# Nanobody design against a CENP-V/GFA domain protein

A tryptophan sits on a strand of the target, a CENP-V/GFA domain-containing protein from Lecanorineae, in a site that also includes tyrosines, an acidic loop and an arginine on a helix. The binder is a nanobody (VHH). All effects on binding described here are estimated from modeled structures, and none has been tested by experiment.

Target sequence: MSNSESPANVWYEANCHCGAIKYKVNVPSLETQKVTNCNCSICCKNGYLNVYPKRTDVVFHKGEDHMKGYLFGEERCMHKFCPTCGSSLFVDPHMDDPELIVVNVRMFKDIDVDKLELWKYDGFNRLQPRYDV

Starting nanobody: QVQLQESGGGLVQAGGSLRLSCAVSGSDSPMDVMGWYRQAPGKQREFVASIFEVGYREYRDSVKGRFTISRDNAKNTVYLQMNSLKPEDTAVYYCNALQSVDRDSYEYYDYWGQGTQVTVSS

Predicted structure:
Amino acid sequence: MSNSESPANVWYEANCHCGAIKYKVNVPSLETQKVTNCNCSICCKNGYLNVYPKRTDVVFHKGEDHMKGYLFGEERCMHKFCPTCGSSLFVDPHMDDPELIVVNVRMFKDIDVDKLELWKYDGFNRLQPRYDV
Amino acid sequence: QVQLQESGGGLVQAGGSLRLSCAVSGSDSPMDVMGWYRQAPGKQREFVASIFEVGYREYRDSVKGRFTISRDNAKNTVYLQMNSLKPEDTAVYYCNALQSVDRDSYEYYDYWGQGTQVTVSS
């Protein structure tokens, strides 16, 4: 029970720019939830706009093994990207959150970033370690 | 008026466990972020763990694998399960809660509890 109705989960199609990596993500409709705009260095450098599905709610059509990873945050997190086109896809917080994964909604097909309802999160001041960027 | 009340601290032997709780009163909605900080004598307050309303969790490196944060939004309560405690975990643990002032800024109502002492003896 909610506002006009409970936010139903929606499958969003997603891909990196070159199309080597294609997947779908099950999250509440982007029209009905806050999308996190974190100001920490990795999110700023890569333009992340984040939602937090269960890992089982991310399903690859192709290219999962094509992704490369960059460990950061004292090796707690892995920034996953397409090595062909450079698109930033996920942060995998495996050590910190075994159930959820951070998904960059900029990869969603037909997304209109200007219509997103954002929640600004101050990761710059709240997260460790800080990077000299 | 929002208030945070911690409980569950105490004295425990190294290798033992404690579970901290923090109840939020005076708010009708869940907090955007809840978390725990700690401060040992002579040291600055340091981040321990946080959890978003949606359940996304973050930890300080030194507690990963040993501490688990969780929350119950219906009870407006956050928990910190601390296992495999070490003497270096000795500190006053503070509950923290953030609620955005508005969605387009990094301004928060920033609430703190009074702290609960955790002492781990060798």
């Amino acid at each position: 029970m909610s506002n006009s109705e409970s936010p139903a989960n929606v499958w969003y199609e997603a891909n990196c720019h070159c199309g080597a990596i294609k997947y779908k993500v099950n999250v509440p409709s982007l029209e009905t939830q806050k999308v996190t705009n974190c100001n920490c260095s990795i999110c700023c450098k890569n333009g992340y706009l984040n939602v937090y599905p269960k890992r089982t709610d991310v399903v690859f059509h192709k290219g999962e093994d094509h992704m490369k990873g960059y460990l950061f945050g004292e090796e707690r997190c892995m920034h996953k990207f397409c090595p062909t086109c450079g698109s930033s896809l996920f942060v995998d917080p495996h050590m910190d959150d075994p159930e959820l994964i951070v998904v960059n909604v900029r990869m969603f097909k037909d997304i209109d970033v200007d219509k997103l309802e954002l929640w600004k999160y101050d990761g710059f001041n709240r997260l460790q370690p800080r990077y000299d960027v | 008026q929002v208030q945070l009340q911690e409980s569950g601290g105490g004295l425990v032997q190294a290798g033992g466990s404690l579970r901290l709780s923090c109840a939020v009163s005076g708010s009708d909605s869940p907090m955007d972020v809840m978390g725990w900080y700690r401060q040992a004598p002579g040291k600055q307050r340091e981040f321990v763990a946080s959890i978003f309303e949606v359940g996304y969790r973050e930890y300080r490196d030194s507690v990963k694998g040993r501490f688990t944060i969780s929350r119950d939004n219906a009870k407006n309560t956050v928990y910190l399960q601390m296992n495999s405690l070490k003497p270096e975990d000795t500190a006053v643990y503070y509950c923290n809660a953030l609620q955005s002032v508005d969605r387009d800024s990094y301004e928060y109502y920033d609430y703190w509890g009074q702290g609960t002492q955790v002492t781990v003896s060798s």

Numbering runs sequentially along each chain and follows no antibody scheme. Each candidate makes one or more swaps in the working design, the best sequence so far, and is compared with it.

## 1. Y59N

Predicted affinity is higher with Y59N, in CDR2. The tyrosine has a backbone hydrogen bond with target R76, whereas the asparagine bonds to the backbone of target D96. A short amide may suit this acidic loop better than a bulky ring. The swap enters the working design.

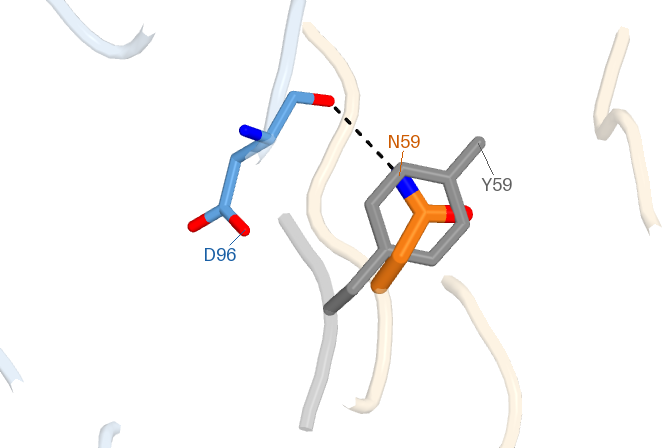
Y59N beside target D96, with the old side chain in gray, the new one in orange and the target in blue. These views use one predicted model apiece and draw its polar contacts as dashes; the text counts only contacts that most of the models share.

## 2. D104E

The CDR3 swap D104E leaves predicted affinity about the same. Either acid only grazes target K120, so the extra methylene brings no new interaction. D104 stays.

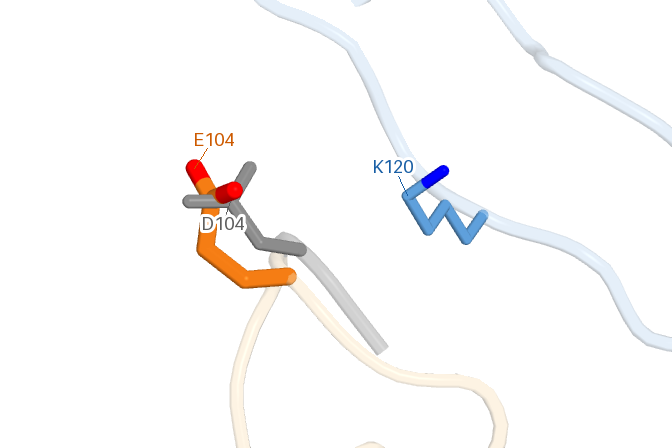
D104E near target K120.

## 3. L98V

With L98V, also in CDR3, predicted affinity is essentially unchanged. Leucine rests against target R126, which the shorter valine hardly reaches, and binder R103 loses contact with target K34. Neither contact seems to contribute much. The working design keeps leucine.

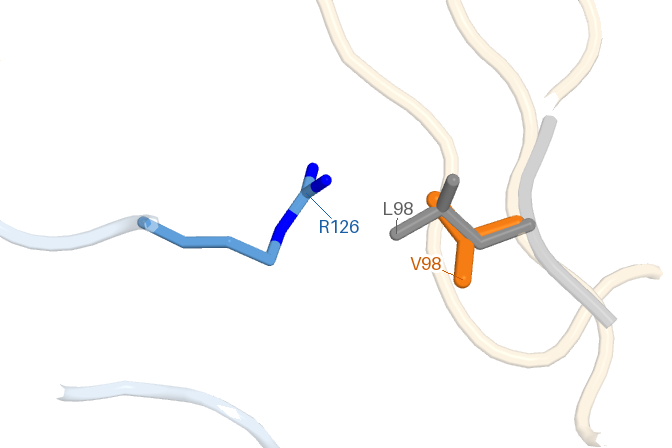
L98V with target R126.

## 4. Y56F/D104T

Pairing Y56F in CDR2 with D104T in CDR3 makes little difference to predicted affinity. Without its hydroxyl, the ring at 56 still lies against target Y52, P93, D97, L100 and V102. Threonine at 104 remains at the fringe of target K120. The pair is not adopted.

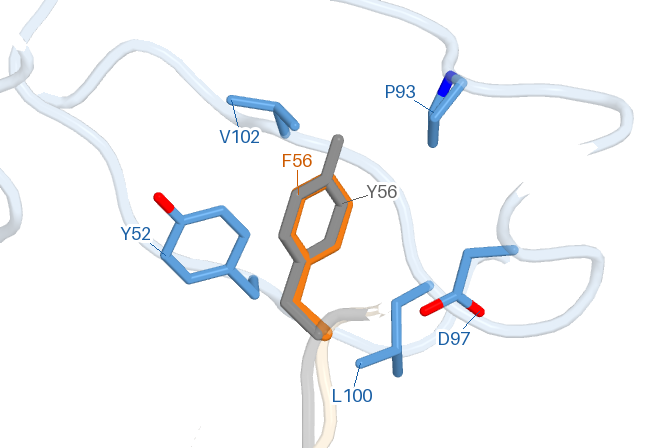
Y56F among target Y52, P93, D97, L100 and V102.

## 5. F52W

Predicted affinity holds steady with F52W in CDR2. Binder F52 nestles among target Y52, W119 and Y121, and tryptophan keeps these aromatic partners while reaching target T36. Elsewhere, binder D61 gains a salt bridge to target R76 and binder Y56 loses target L100, changes that may offset each other. F52 stays.

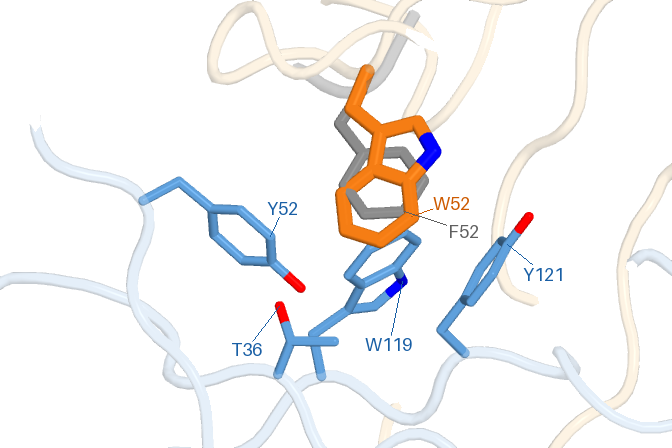
F52W with target T36, Y52, W119 and Y121.

## 6. M31A

M31A, in CDR1, has no clear effect on predicted affinity. Neither residue makes lasting contact with the target, which probably explains why trimming the side chain matters so little. The swap is not carried forward.

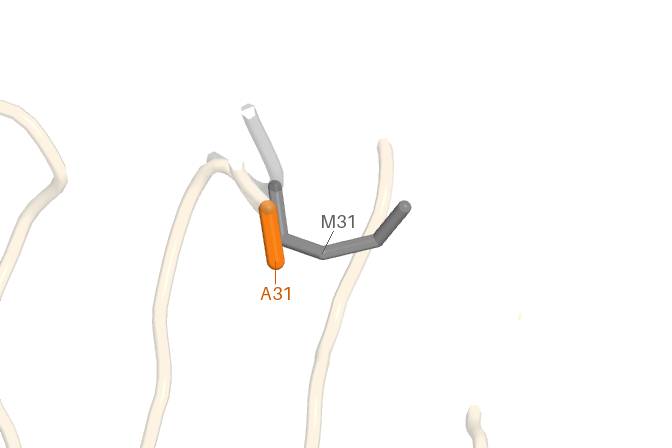
M31A, with no target residue close enough to draw.

## 7. Y56F/Y108S

Combining Y56F with the CDR3 swap Y108S gives higher predicted affinity. The ring at 56 keeps its neighbors. Binder Y108 lies against target D122 and hydrogen-bonds to the backbone of target K120 and D122, and serine gives all of this up. Meanwhile binder D110 gains a salt bridge to target R126, binder E58 loses its hydrogen bond to target Y121, and binder R103 parts from target K34.

Y56F also appears in the neutral candidate 4, so one possibility is that removing the ring at 108 lets CDR3 settle toward target R126. Neither swap is tested alone, however, and the credit belongs to the pair. Both join the working design.

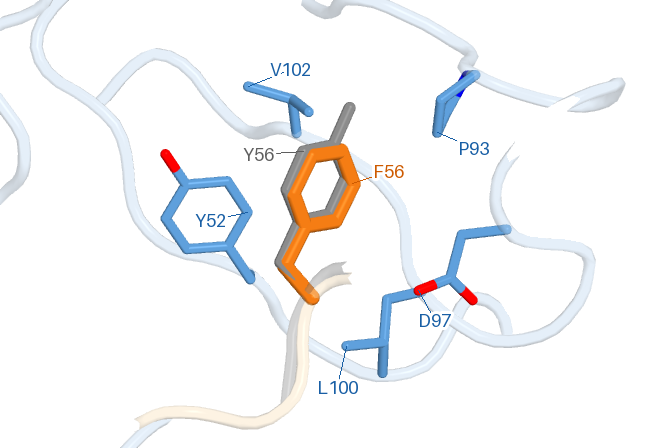
Y56F surrounded by target Y52, P93, D97, L100 and V102.

## 8. F52N/D110L

Predicted affinity is much lower for F52N/D110L. The swaps remove both the ring that meets target Y52, W119 and Y121 and the charge that pairs with target R126. The nanobody cannot be placed reliably on the target, so its new contacts are unknown, and this candidate alone cannot separate the two effects. Both swaps are dropped.

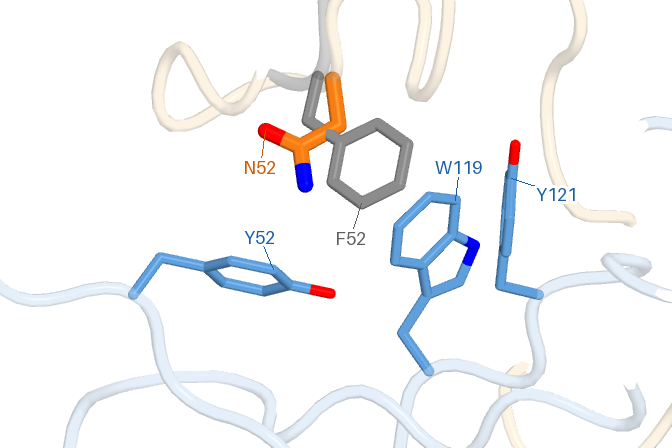
F52N with target Y52, W119 and Y121.

## 9. N96D

Making the swap N96D in the binder's CDR3 leaves predicted affinity level. A hydrogen bond to target R126 becomes a salt bridge, and hydrogen bonds appear from binder E58 to target Y121 and from binder N59 to the backbone of target D96. These added contacts do not explain the flat result, though the cost of stripping water from a new charge could offset them. N96 is retained.

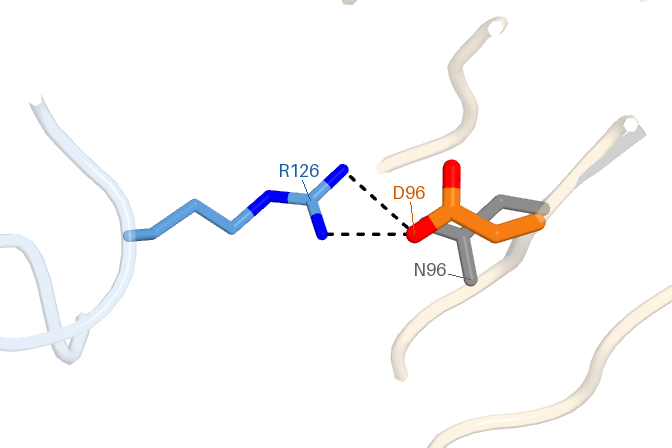
Binder N96D beside target R126.

## 10. F52N

On its own, F52N makes predicted affinity much lower. Asparagine only brushes target Y52 and no longer reaches target W119 or Y121. New contacts from binder D61 to target E74 and from binder S100 to target W119 do not compensate. A small polar group apparently cannot replace a ring in this aromatic cluster, which could be enough to account for candidate 8. The swap is rejected.

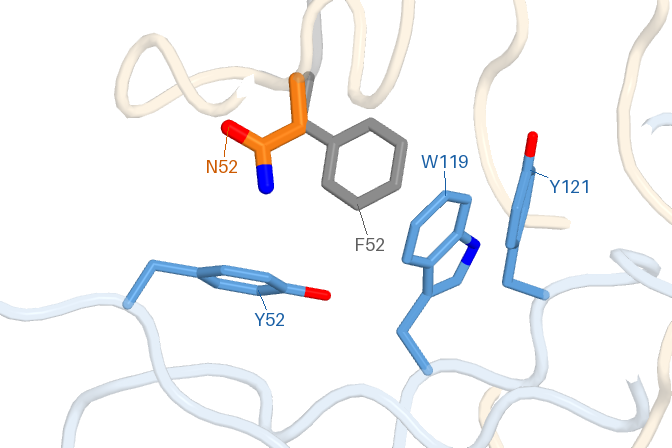
F52N facing target Y52, W119 and Y121.

## 11. L98A

Predicted affinity scarcely moves with L98A. Like valine, alanine loses most of the contact with target R126, while hydrogen bonds form from binder S108 to target R126 and from binder R60 to target Q128. Both smaller residues are tolerated, suggesting that bulk at 98 is optional. The working design is unchanged.

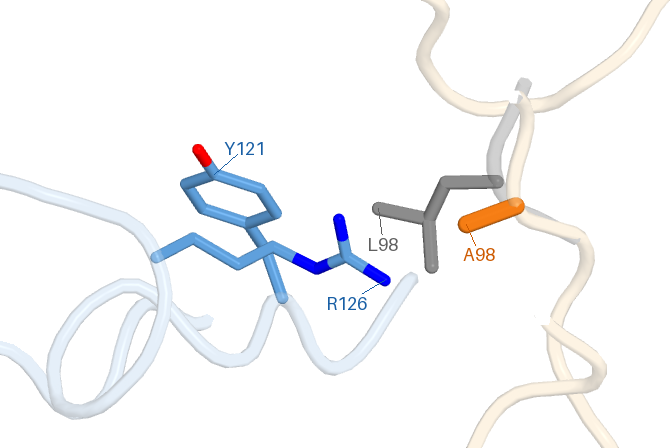
L98A near target Y121 and R126.

## 12. F52Y/R57Y

The double CDR2 swap F52Y/R57Y has lower predicted affinity. Tyrosine at binder position 52 keeps the same aromatic partners as phenylalanine. At 57, arginine has a salt bridge and a backbone hydrogen bond with target D97, whereas tyrosine finds no stable partner, and binder F56 also loses touch with D97. Releasing the acidic loop is a plausible cause, but the added hydroxyl at 52 may carry its own cost. Neither swap is kept.

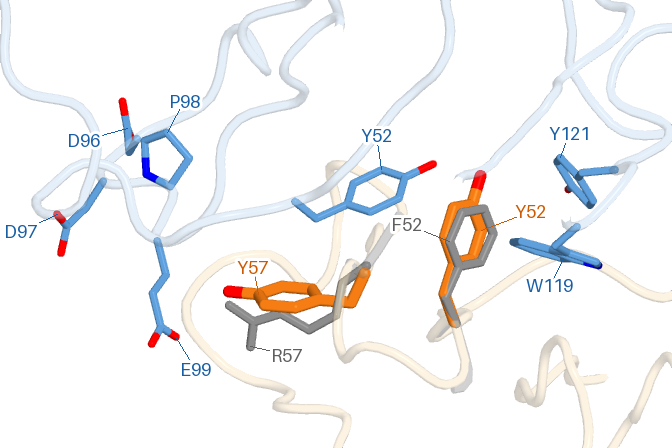
F52Y/R57Y with target Y52, W119, Y121 and the stretch from D96 to E99.

## 13. N59Y

Restoring the original tyrosine with N59Y results in lower predicted affinity. Here the asparagine makes only light contact with target D96, as does the tyrosine with target R76. The clearer changes are nearby: target D97 loses its salbridge to binder R57 and its contact with binder F56. Asparagine may therefore help by letting CDR2 sit against the acidic loop, in line with candidate 1. N59 stays.

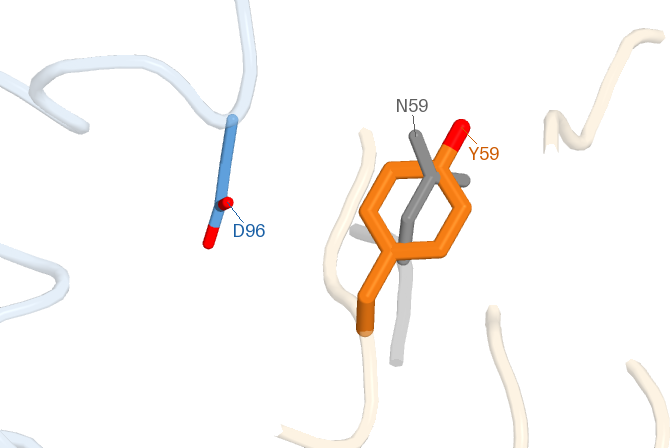
N59Y next to target D96.

## 14. E58F

With E58F in CDR2, predicted affinity is higher. Glutamate forms a salt bridge with target R76 but also presses against target D96, a like charge. Phenylalanine instead leans on target L127, and binder D61, in the framework, takes over the bridge to R76. The gain likely comes from trading repulsion for a nonpolar contact while R76 still has a partner. The working design takes F58.

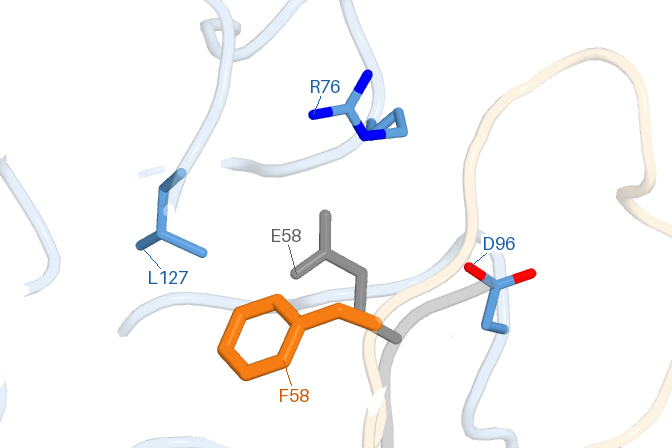
E58F among target R76, D96 and L127.

## 15. F52R

F52R brings far lower predicted affinity. Arginine lies along target T36, Y52 and W119 and hydrogen-bonds to T36 and Y52, but it lacks phenylalanine's contact with target Y121. Binder R103 also ends up near the positive charge of target K34. Hydrogen bonds appear to be a poor substitute for a ring that fits the cluster, and the swap is discarded.

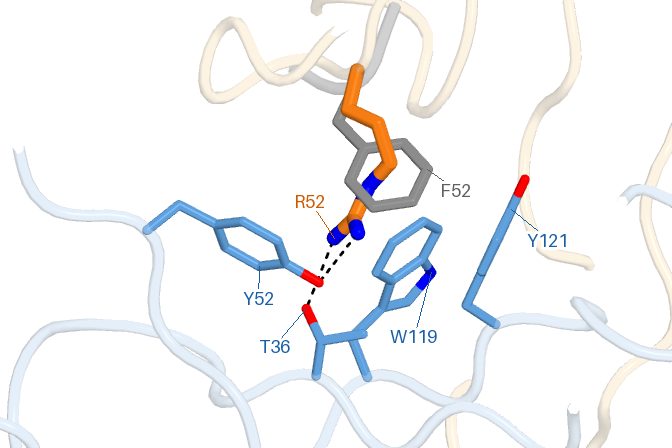
F52R with target T36, Y52, W119 and Y121.

## 16. F52W

When F52W is made in the current working design, predicted affinity is lower. Tryptophan again adds target T36 to the aromatic contacts, but now binder V33 loses target Y121, and binder F58 comes against target D96. The same swap is neutral in candidate 5, so the swaps adopted since may leave less room for the larger ring. Phenylalanine remains.

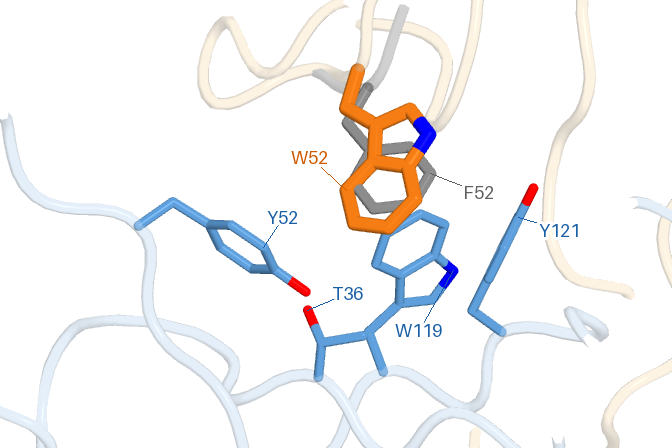
F52W amid target T36, Y52, W119 and Y121.

## 17. Y106D

Predicted affinity is much lower after the CDR3 swap Y106D. Tyrosine hydrogen-bonds to target N37 and spreads across target N39, K120, Y121 and D122. Aspartate retains only K120, with which it forms a salt bridge. The nanobody shifts on the target, pairing binder D32 with target K34 and separating binder D61 from target R76. A charge pair seems unable to replace the ring's broad contact, so Y106 stays.

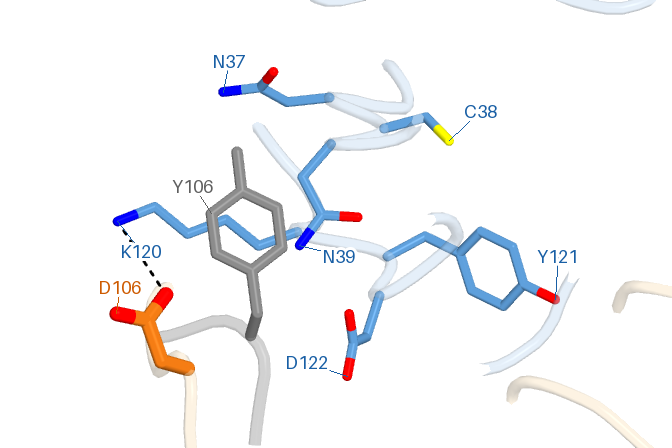
Y106D with target N37, C38, N39, K120, Y121 and D122.

## 18. Y106Q

Y106Q yields far lower predicted affinity. Glutamine touches target K120 but none of tyrosine's other partners, and binder N59 loses its backbone hydrogen bond with target D96. Because both a neutral and an acidic replacement fare badly, the missing tyrosine is a likelier cause than charge. The swap is not adopted.

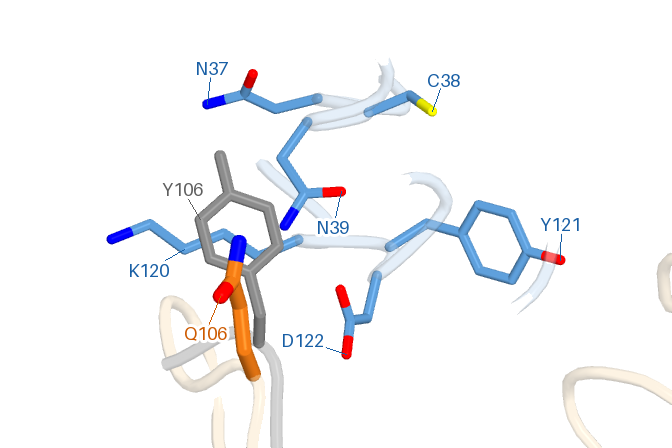
Y106Q beside target N37, C38, N39, K120, Y121 and D122.

## The final design

The best design is candidate 14, which carries Y56F/E58F/Y59N/Y108S. Its predicted affinity is much higher than that of the starting nanobody, and its interface is modeled with confidence.

Final sequence: QVQLQESGGGLVQAGGSLRLSCAVSGSDSPMDVMGWYRQAPGKQREFVASIFEVGFRFNRDSVKGRFTISRDNAKNTVYLQMNSLKPEDTAVYYCNALQSVDRDSYESYDYWGQGTQVTVSS

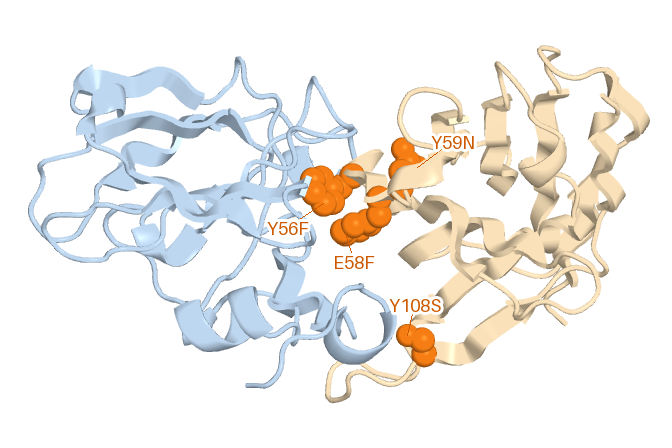
The final complex, with the target in pale blue, the binder in pale orange and side chains that differ from the start as orange spheres.

## What this target wants from a binder

The predictions favor aromatic anchors at binder positions 52 and 106: phenylalanine among target Y52, W119 and Y121, and tyrosine spanning target N37, N39 and K120 to D122.

In the rest of CDR2, they favor a ring at 56 against target P93, L100 and V102, a nonpolar ring at 58 against target L127, and asparagine over tyrosine at 59 beside target D96. Binder R57, D61 and D110 supply opposite charges for target D97, R76 and R126, respectively, although no candidate isolates their contributions. Binder positions 31, 96, 98 and 104 tolerate the swaps tried, and serine suits 108 in combination with F56.

The predictions argue against replacing either anchor with a nonaromatic polar or charged residue, even one that gains hydrogen bonds or a salt bridge. They also disfavor enlarging the ring at 52 in the final setting and placing an acid at 58, next to the target's acidic loop.